The binder covers a patch of an archaeal pyridoxamine 5'-phosphate oxidase N-terminal domain-containing protein where strands, loops and helices meet. The strands supply valines and a proline, with tryptophans and charged side chains nearby.

The target sequence is: MCRFATSSRTGEPHVVPVSYVWQEGLVYVVTDYKTRKLRNLRENPHAAILVDRPSTRPGILISGPVQLIEKGEEYRNIYNMFHKRLSWVRGDPWKEGEAPFVKMTPSFKASWGLGR

The binder, a nanobody, starts as: DVQLVESGGGLVQAGGSLRVSCAASGRTLSRYAMGWFRQAPGKEREFVAAISLRYGTTYYADSVKGRFTISRDSAKNTVYLQMNSLKPEDTAVYYCAAAMVFGGGVIEFLRSSGYWGQGTQVTVSS

A model of the two together, with the target as the first chain:
Amino acid sequence: MCRFATSSRTGEPHVVPVSYVWQEGLVYVVTDYKTRKLRNLRENPHAAILVDRPSTRPGILISGPVQLIEKGEEYRNIYNMFHKRLSWVRGDPWKEGEAPFVKMTPSFKASWGLGR
Amino acid sequence: DVQLVESGGGLVQAGGSLRVSCAASGRTLSRYAMGWFRQAPGKEREFVAAISLRYGTTYYADSVKGRFTISRDSAKNTVYLQMNSLKPEDTAVYYCAAAMVFGGGVIEFLRSSGYWGQGTQVTVSS
């Protein structure tokens, strides 16, 4: 689970928790079509994630441009990755077309506390 | 868009019962959870109850467990909250929320949802 940040065309921020997969330098998130985060991404295709442990202080901030992957072979490949890696996907599967994937290409990364 | 409409609020004496409902507009919500939050005057909005629409799994705040029952009518995209043994501290505006759930944290997904009703007032007199 991470914190997922988006903003509207005019810069109004929105931050919510999401599940994510990090694979081969890319970040993947699944969401509902009818959410503020998806409306934001359609208007302003940039996002940030924060992964942290509040009691231990380490954190990773990643941001960059986003693509929405809604169907096709790439969708099915991402879905298979989620299905393989996340037990909750296997317990509650969904069909292509029910939810889009967000693919974020990191263009900025920062971390703290990882060395300790 | 999903639109949520609550109904069934009102005034009731302590020890009494009320049933509130939340109807969701539009579409098949099989992967959604729906639930109820409440906000009393001067307090923060708090979780009350939730149900997974696919599996029927229910979740309750400790303060209402045993007294409140959440249920669903899957044919109508409607959830109900039966509130029994009502106490003055149950007085609040009751809000319905709906969210697709991706992984654990049904309550967390509901709390962060963009789909909320307008609220219905429940008042429990002593």

Residues are numbered sequentially along each chain, not by an antibody scheme. All structures and changes in binding come from computation, not measurement. The starting design is the initial running best; it has no reliable pose, so its contacts are unknown.

Mutant 1 combines R31T in CDR1, R54K in CDR2 and F102N in CDR3. The predicted verdict is a loss. A positive charge and an aromatic ring disappear, but without a dependable pose the cause stays open.

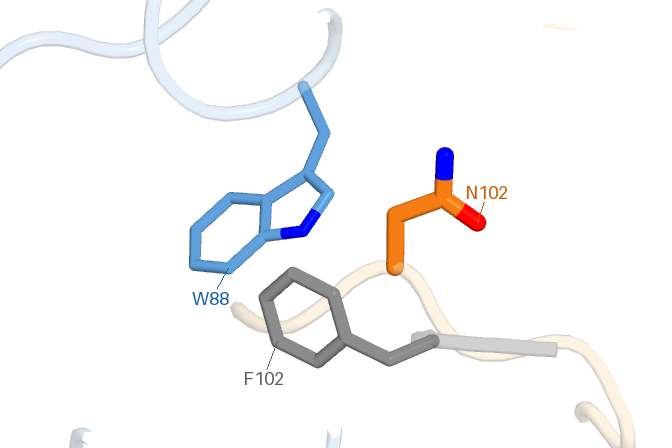
F102N near target W88, with the old binder laid onto the new pose (old side chain gray, new orange, target residues blue). In every panel, a dashed line is a polar contact in that particular model; the text counts only contacts that most of the models share.

Mutant 2 puts opposite charges into CDR3 with S112K and Y115E. Carrying these edits, the modelled complex appears less stable than the running best. There are no trustworthy contacts to explain why.

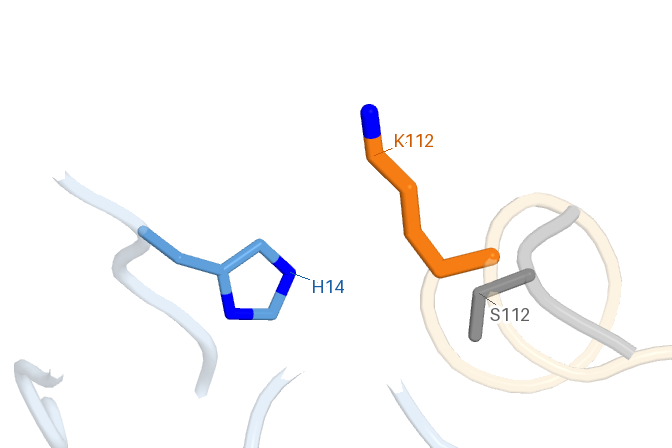
S112K near target H14, with the old binder laid onto the new pose.

Mutant 3 trims a CDR2 arginine with R54A and swaps a CDR3 ring for an acid with F102D. The computed result reads as a loss in affinity. The binder becomes more negative, but its placement is too uncertain to blame charge.

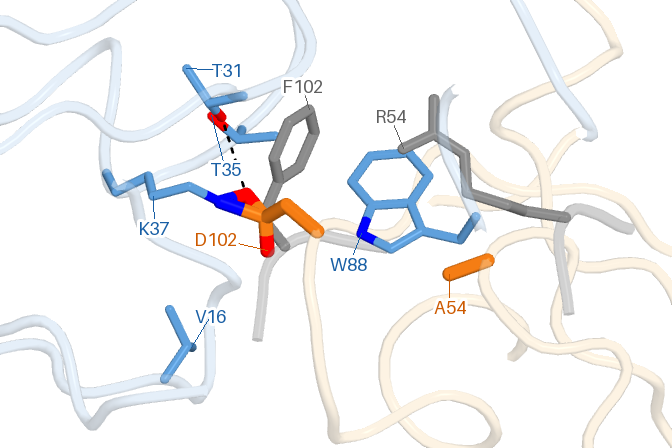
F102D and R54A with target V16, T31, T35, K37 and W88, the old binder laid onto the new pose.

Mutant 4 adds bulk to CDR3 through G103L and Y115W. This leads to lower predicted affinity. The extra hydrophobic surface yields no settled pose.

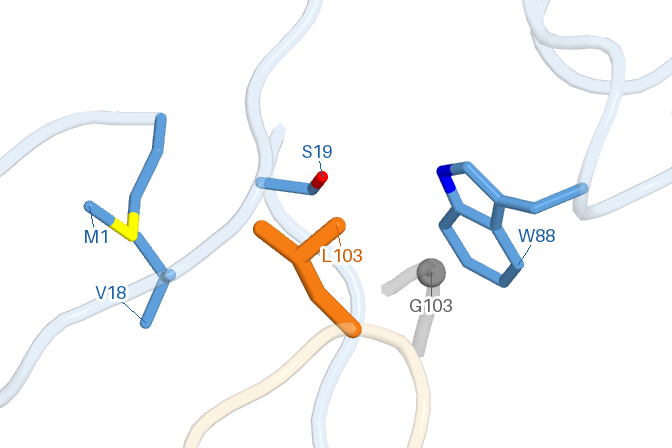
G103L with target M1, V18, S19 and W88.

Mutant 5 pairs R31H in CDR1 with G103S in CDR3. In this model, the edits appear to leave the binder worse at binding the target. Its contacts remain unresolved, and the starting design stays the running best.

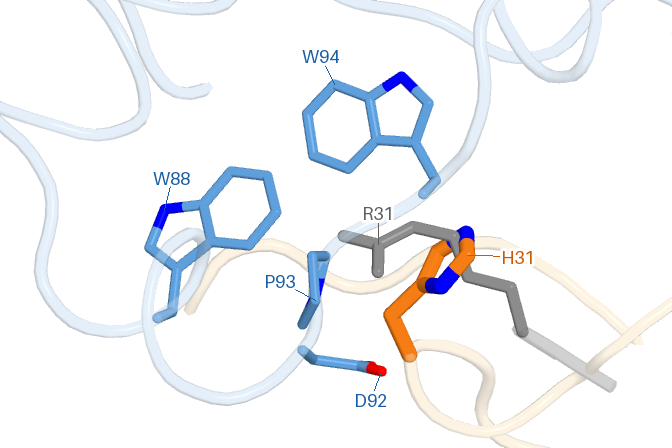
R31H with target W88, D92, P93 and W94.

Mutant 6 pairs R31H with M100W in CDR3. The predicted verdict is a large gain, and both edits carry forward. A clear pose emerges: binder H31 hydrogen-bonds to target D92 and rests against D92 and W94, while binder W100 lies against target W94, E98 and A99. The two rings plausibly anchor the binder on these loop residues. R31H also appears in a losing mutant, which points toward M100W or the pairing, but neither edit is tested alone.

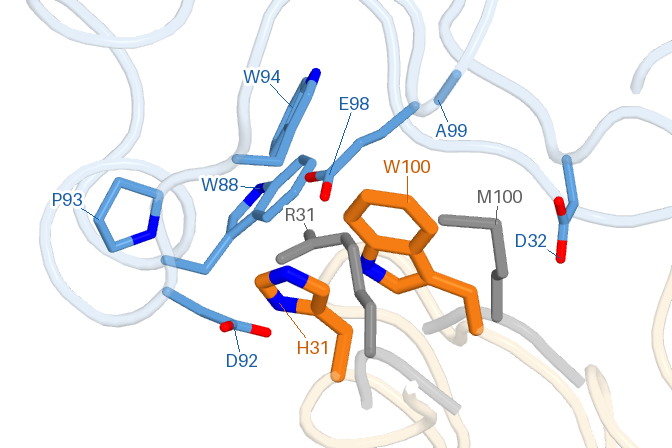
R31H and M100W with target D32, W88, D92, P93, W94, E98 and A99.

Mutant 7 makes F102L and F109V in CDR3. Binder F102 sits among target V30, T31, D32, W88 and A99, with a backbone hydrogen bond to S19; binder F109 contacts target M1 and P17. With these edits, the modelled complex appears far less stable than the running best. The pose becomes unreliable, perhaps because smaller aliphatic side chains cannot fill the space the rings occupy.

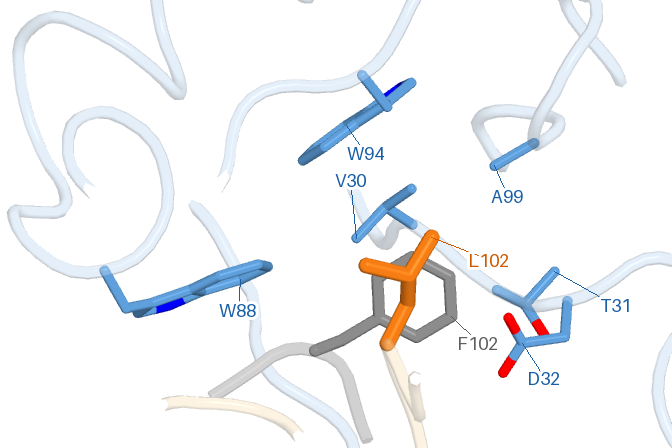
F102L with target V30, T31, D32, W88, W94 and A99.

Mutant 8 combines F102L with Y115E, replacing a tyrosine that leans on target D32 and K34. The prediction reads as a large loss in affinity. Again no pose holds. Suspicion falls on the shared F102L, although a glutamate near target D32 could also be repelled.

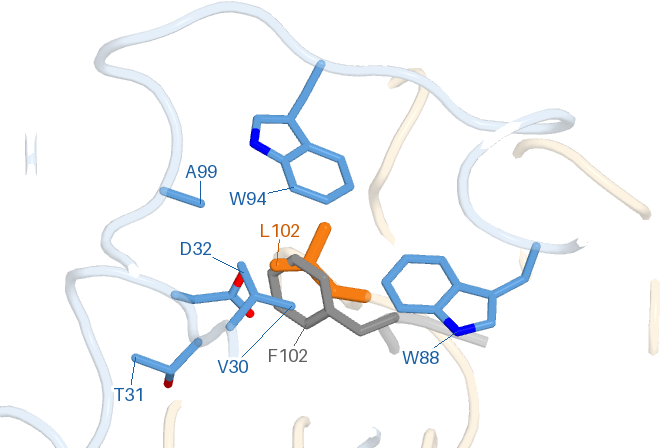
F102L beside target V30, T31, D32, W88, W94 and A99.

Mutant 9 makes G103K and E108Y in CDR3. Binder G103 grazes target W88, and binder E108 lightly contacts target M1 and P17. Predicted affinity falls sharply. The binder has no dependable placement, and such faint original contacts do not explain why; the larger side chains may simply lack room.

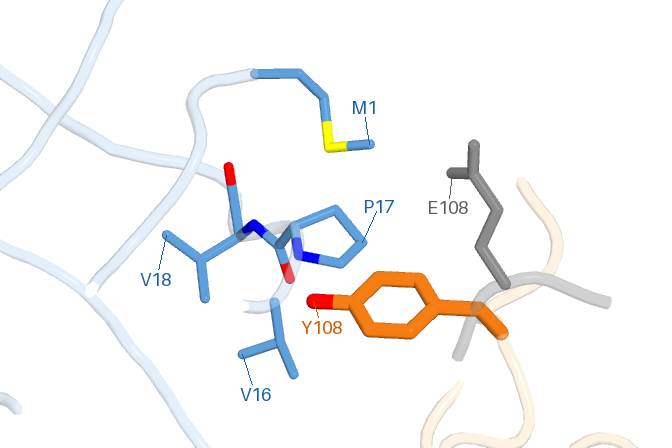
E108Y with target M1, V16, P17 and V18, the mutant laid onto the earlier design's pose.

Mutant 10 makes G103S, G105A and S113N in CDR3. The glycines brush target W88 and M1, respectively, and binder S113 hydrogen-bonds to target K37. In this model, the binder appears better at binding, and all three edits are kept.

Binder N113 retains the bond to target K37, adds one to the P17 backbone and meets V16, whereas binder S103 and A105 touch the target only lightly. The longer amide offers a plausible explanation, though it is not isolated. Elsewhere, binder Y55 gains contact with target D92, and binder F102 with target W94. Binder R54 shifts its hydrogen bond from the target's G91 backbone to that of P93 and stops packing against D92, while binder D1 leaves target K34.

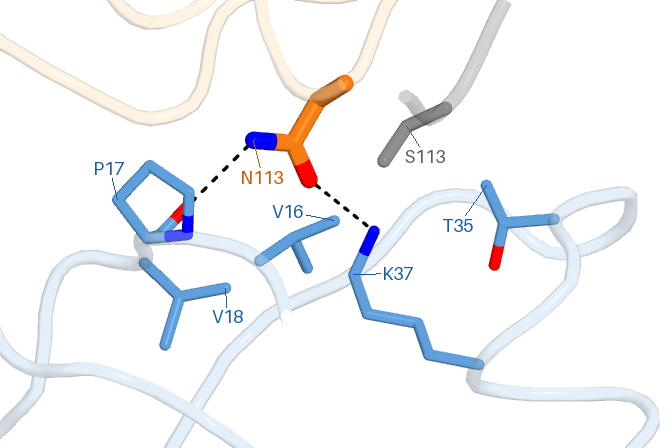
S113N with target V16, P17, V18, T35 and K37.

Mutant 11 combines Y32H in CDR1 with S112F and N113I in CDR3. Binder Y32 hydrogen-bonds to target D32, binder S112 rests on target P17, and binder N113 bridges target V16, P17 and K37. The predicted verdict is a large loss. No clear pose survives. Isoleucine cannot make an amide's side-chain hydrogen bonds, and phenylalanine may crowd the proline, but the effects cannot be separated.

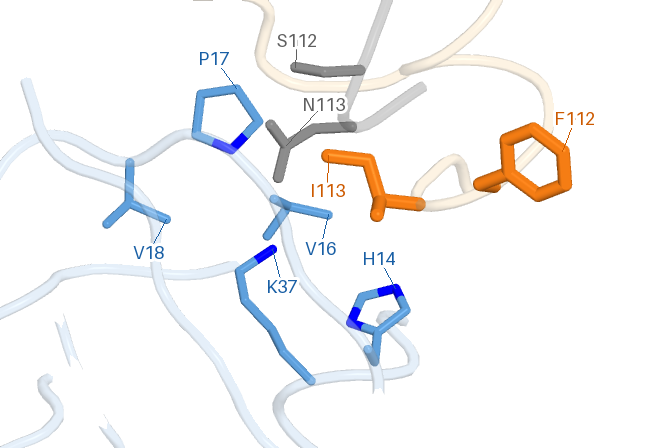
N113I and S112F with target H14, V16, P17, V18 and K37.

Mutant 12 joins Y55H in CDR2 to F102L. Binder Y55 lies against target D92, and binder F102 now contacts both target W88 and W94. So edited, the computed complex appears far less stable than the running best. Its geometry is uncertain. F102L has now lost heavily with three different partners, suggesting that leucine cannot stand in for this ring.

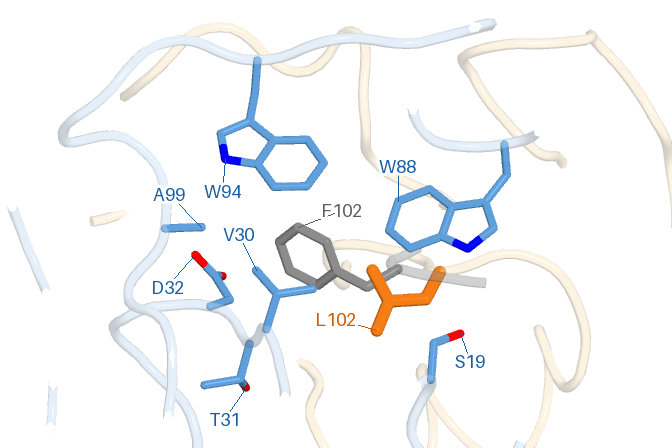
F102L with target S19, V30, T31, D32, W88, W94 and A99.

Mutant 13 makes F109Y and Y115S in CDR3. Binder F109 now only skims target M1 and P17, while binder Y115 hydrogen-bonds to the backbone of target K34. The prediction reads as a gain in affinity, and this becomes the running best. Binder Y109 extends its light contacts to target V18 and K37, binder S115 makes no lasting contact, and binder W100 gains target D32. Losing a hydrogen bond does not explain a gain; perhaps the smaller serine lets CDR3 settle differently.

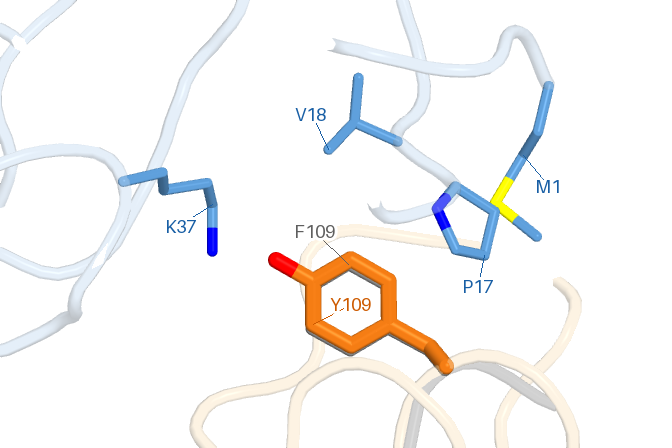
F109Y with target M1, P17, V18 and K37.

Mutant 14 combines R54Y, F102V and S103I. Binder R54 forms a salt bridge with target D92 and a hydrogen bond to the P93 backbone. Binder F102 holds its usual site, and binder S103 grazes target M1, S19 and W88. Predicted affinity drops steeply. The binder can no longer be placed reliably. Valine probably underfills the phenylalanine's site, though the lost charge and bulky isoleucine may contribute.

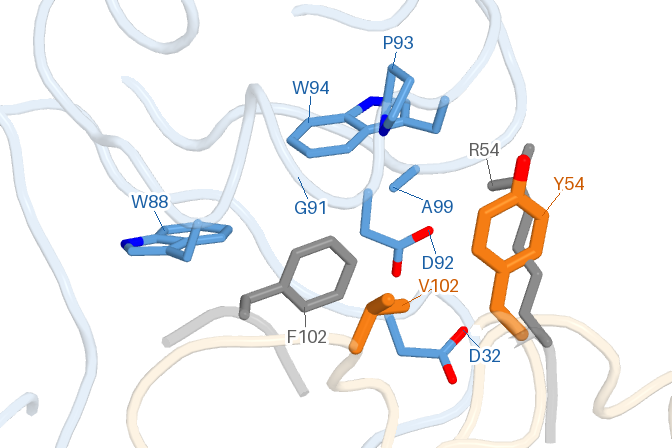
F102V and R54Y with target D32, W88, G91, D92, P93, W94 and A99, the mutant laid onto the earlier design's pose.

Mutant 15 makes Y32F in CDR1 and G104D in CDR3. Binder Y32 hydrogen-bonds to target D32, and binder G104 just reaches target W88. In this model, the edits appear to improve binding, and both are kept. Binder F32 gives up the hydrogen bond, while binder D104 sits against target W88. Binder S103 gains a hydrogen bond to target S19, and binder E108 gains a salt bridge with target R3 and closer contact with P17. Binder R54 loses its bond to target P93. Replacing a flexible glycine may steady CDR3 enough to outweigh the lost bonds, although neither edit is isolated.

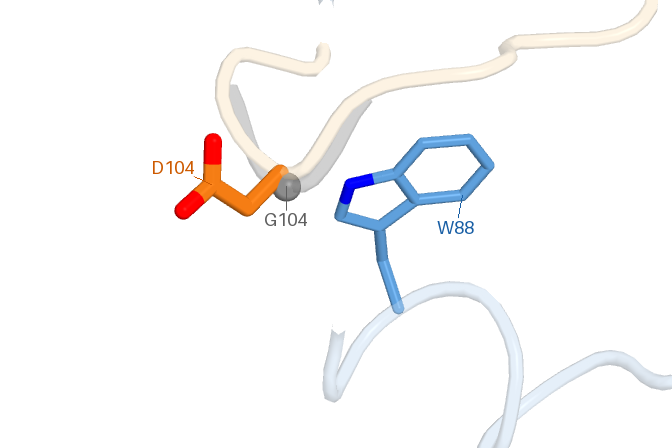
G104D beside target W88.

Mutant 15 is the overall best, with a confidently modelled interface and far better predicted binding than the start. It carries R31H, Y32F, M100W, G103S, G104D, G105A, F109Y, S113N and Y115S.

Its sequence is: DVQLVESGGGLVQAGGSLRVSCAASGRTLSHFAMGWFRQAPGKEREFVAAISLRYGTTYYADSVKGRFTISRDSAKNTVYLQMNSLKPEDTAVYYCAAAWVFSDAVIEYLRSNGSWGQGTQVTVSS

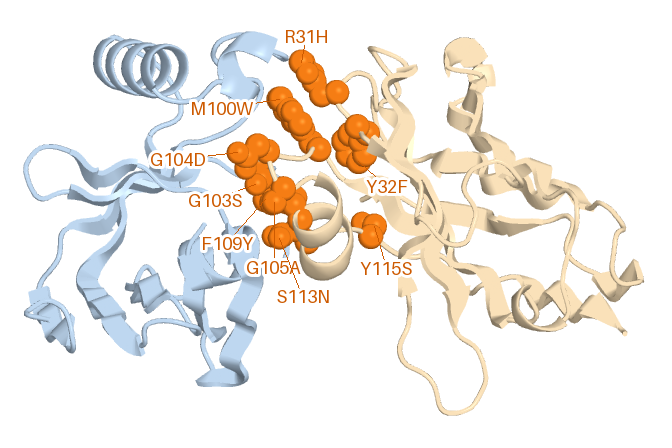
The whole final complex, with the target pale blue, the binder pale orange and side chains that differ from the start as orange spheres.

For this target, the predictions favor an aromatic core in CDR3: tryptophan at binder position 100 against the target's W94 loop, and phenylalanine at 102 among target V30, W88 and W94. Around it they favor polar partners for the target's charges. Binder R27 pairs with target D32, binder H31 and Y55 with target D92, binder E108 with target R3, and binder N113 with target K37 and the P17 backbone. Compact side chains suit binder positions 103 to 105 and 112, while the hydrogen bonds from binder Y32 and Y115 appear dispensable.

The predictions most consistently disfavor replacing binder F102 with a smaller, nonaromatic residue. They also count against bulk at binder positions 103 and 112 and glutamate at 115, though each of these lessons rests on edits made in combination.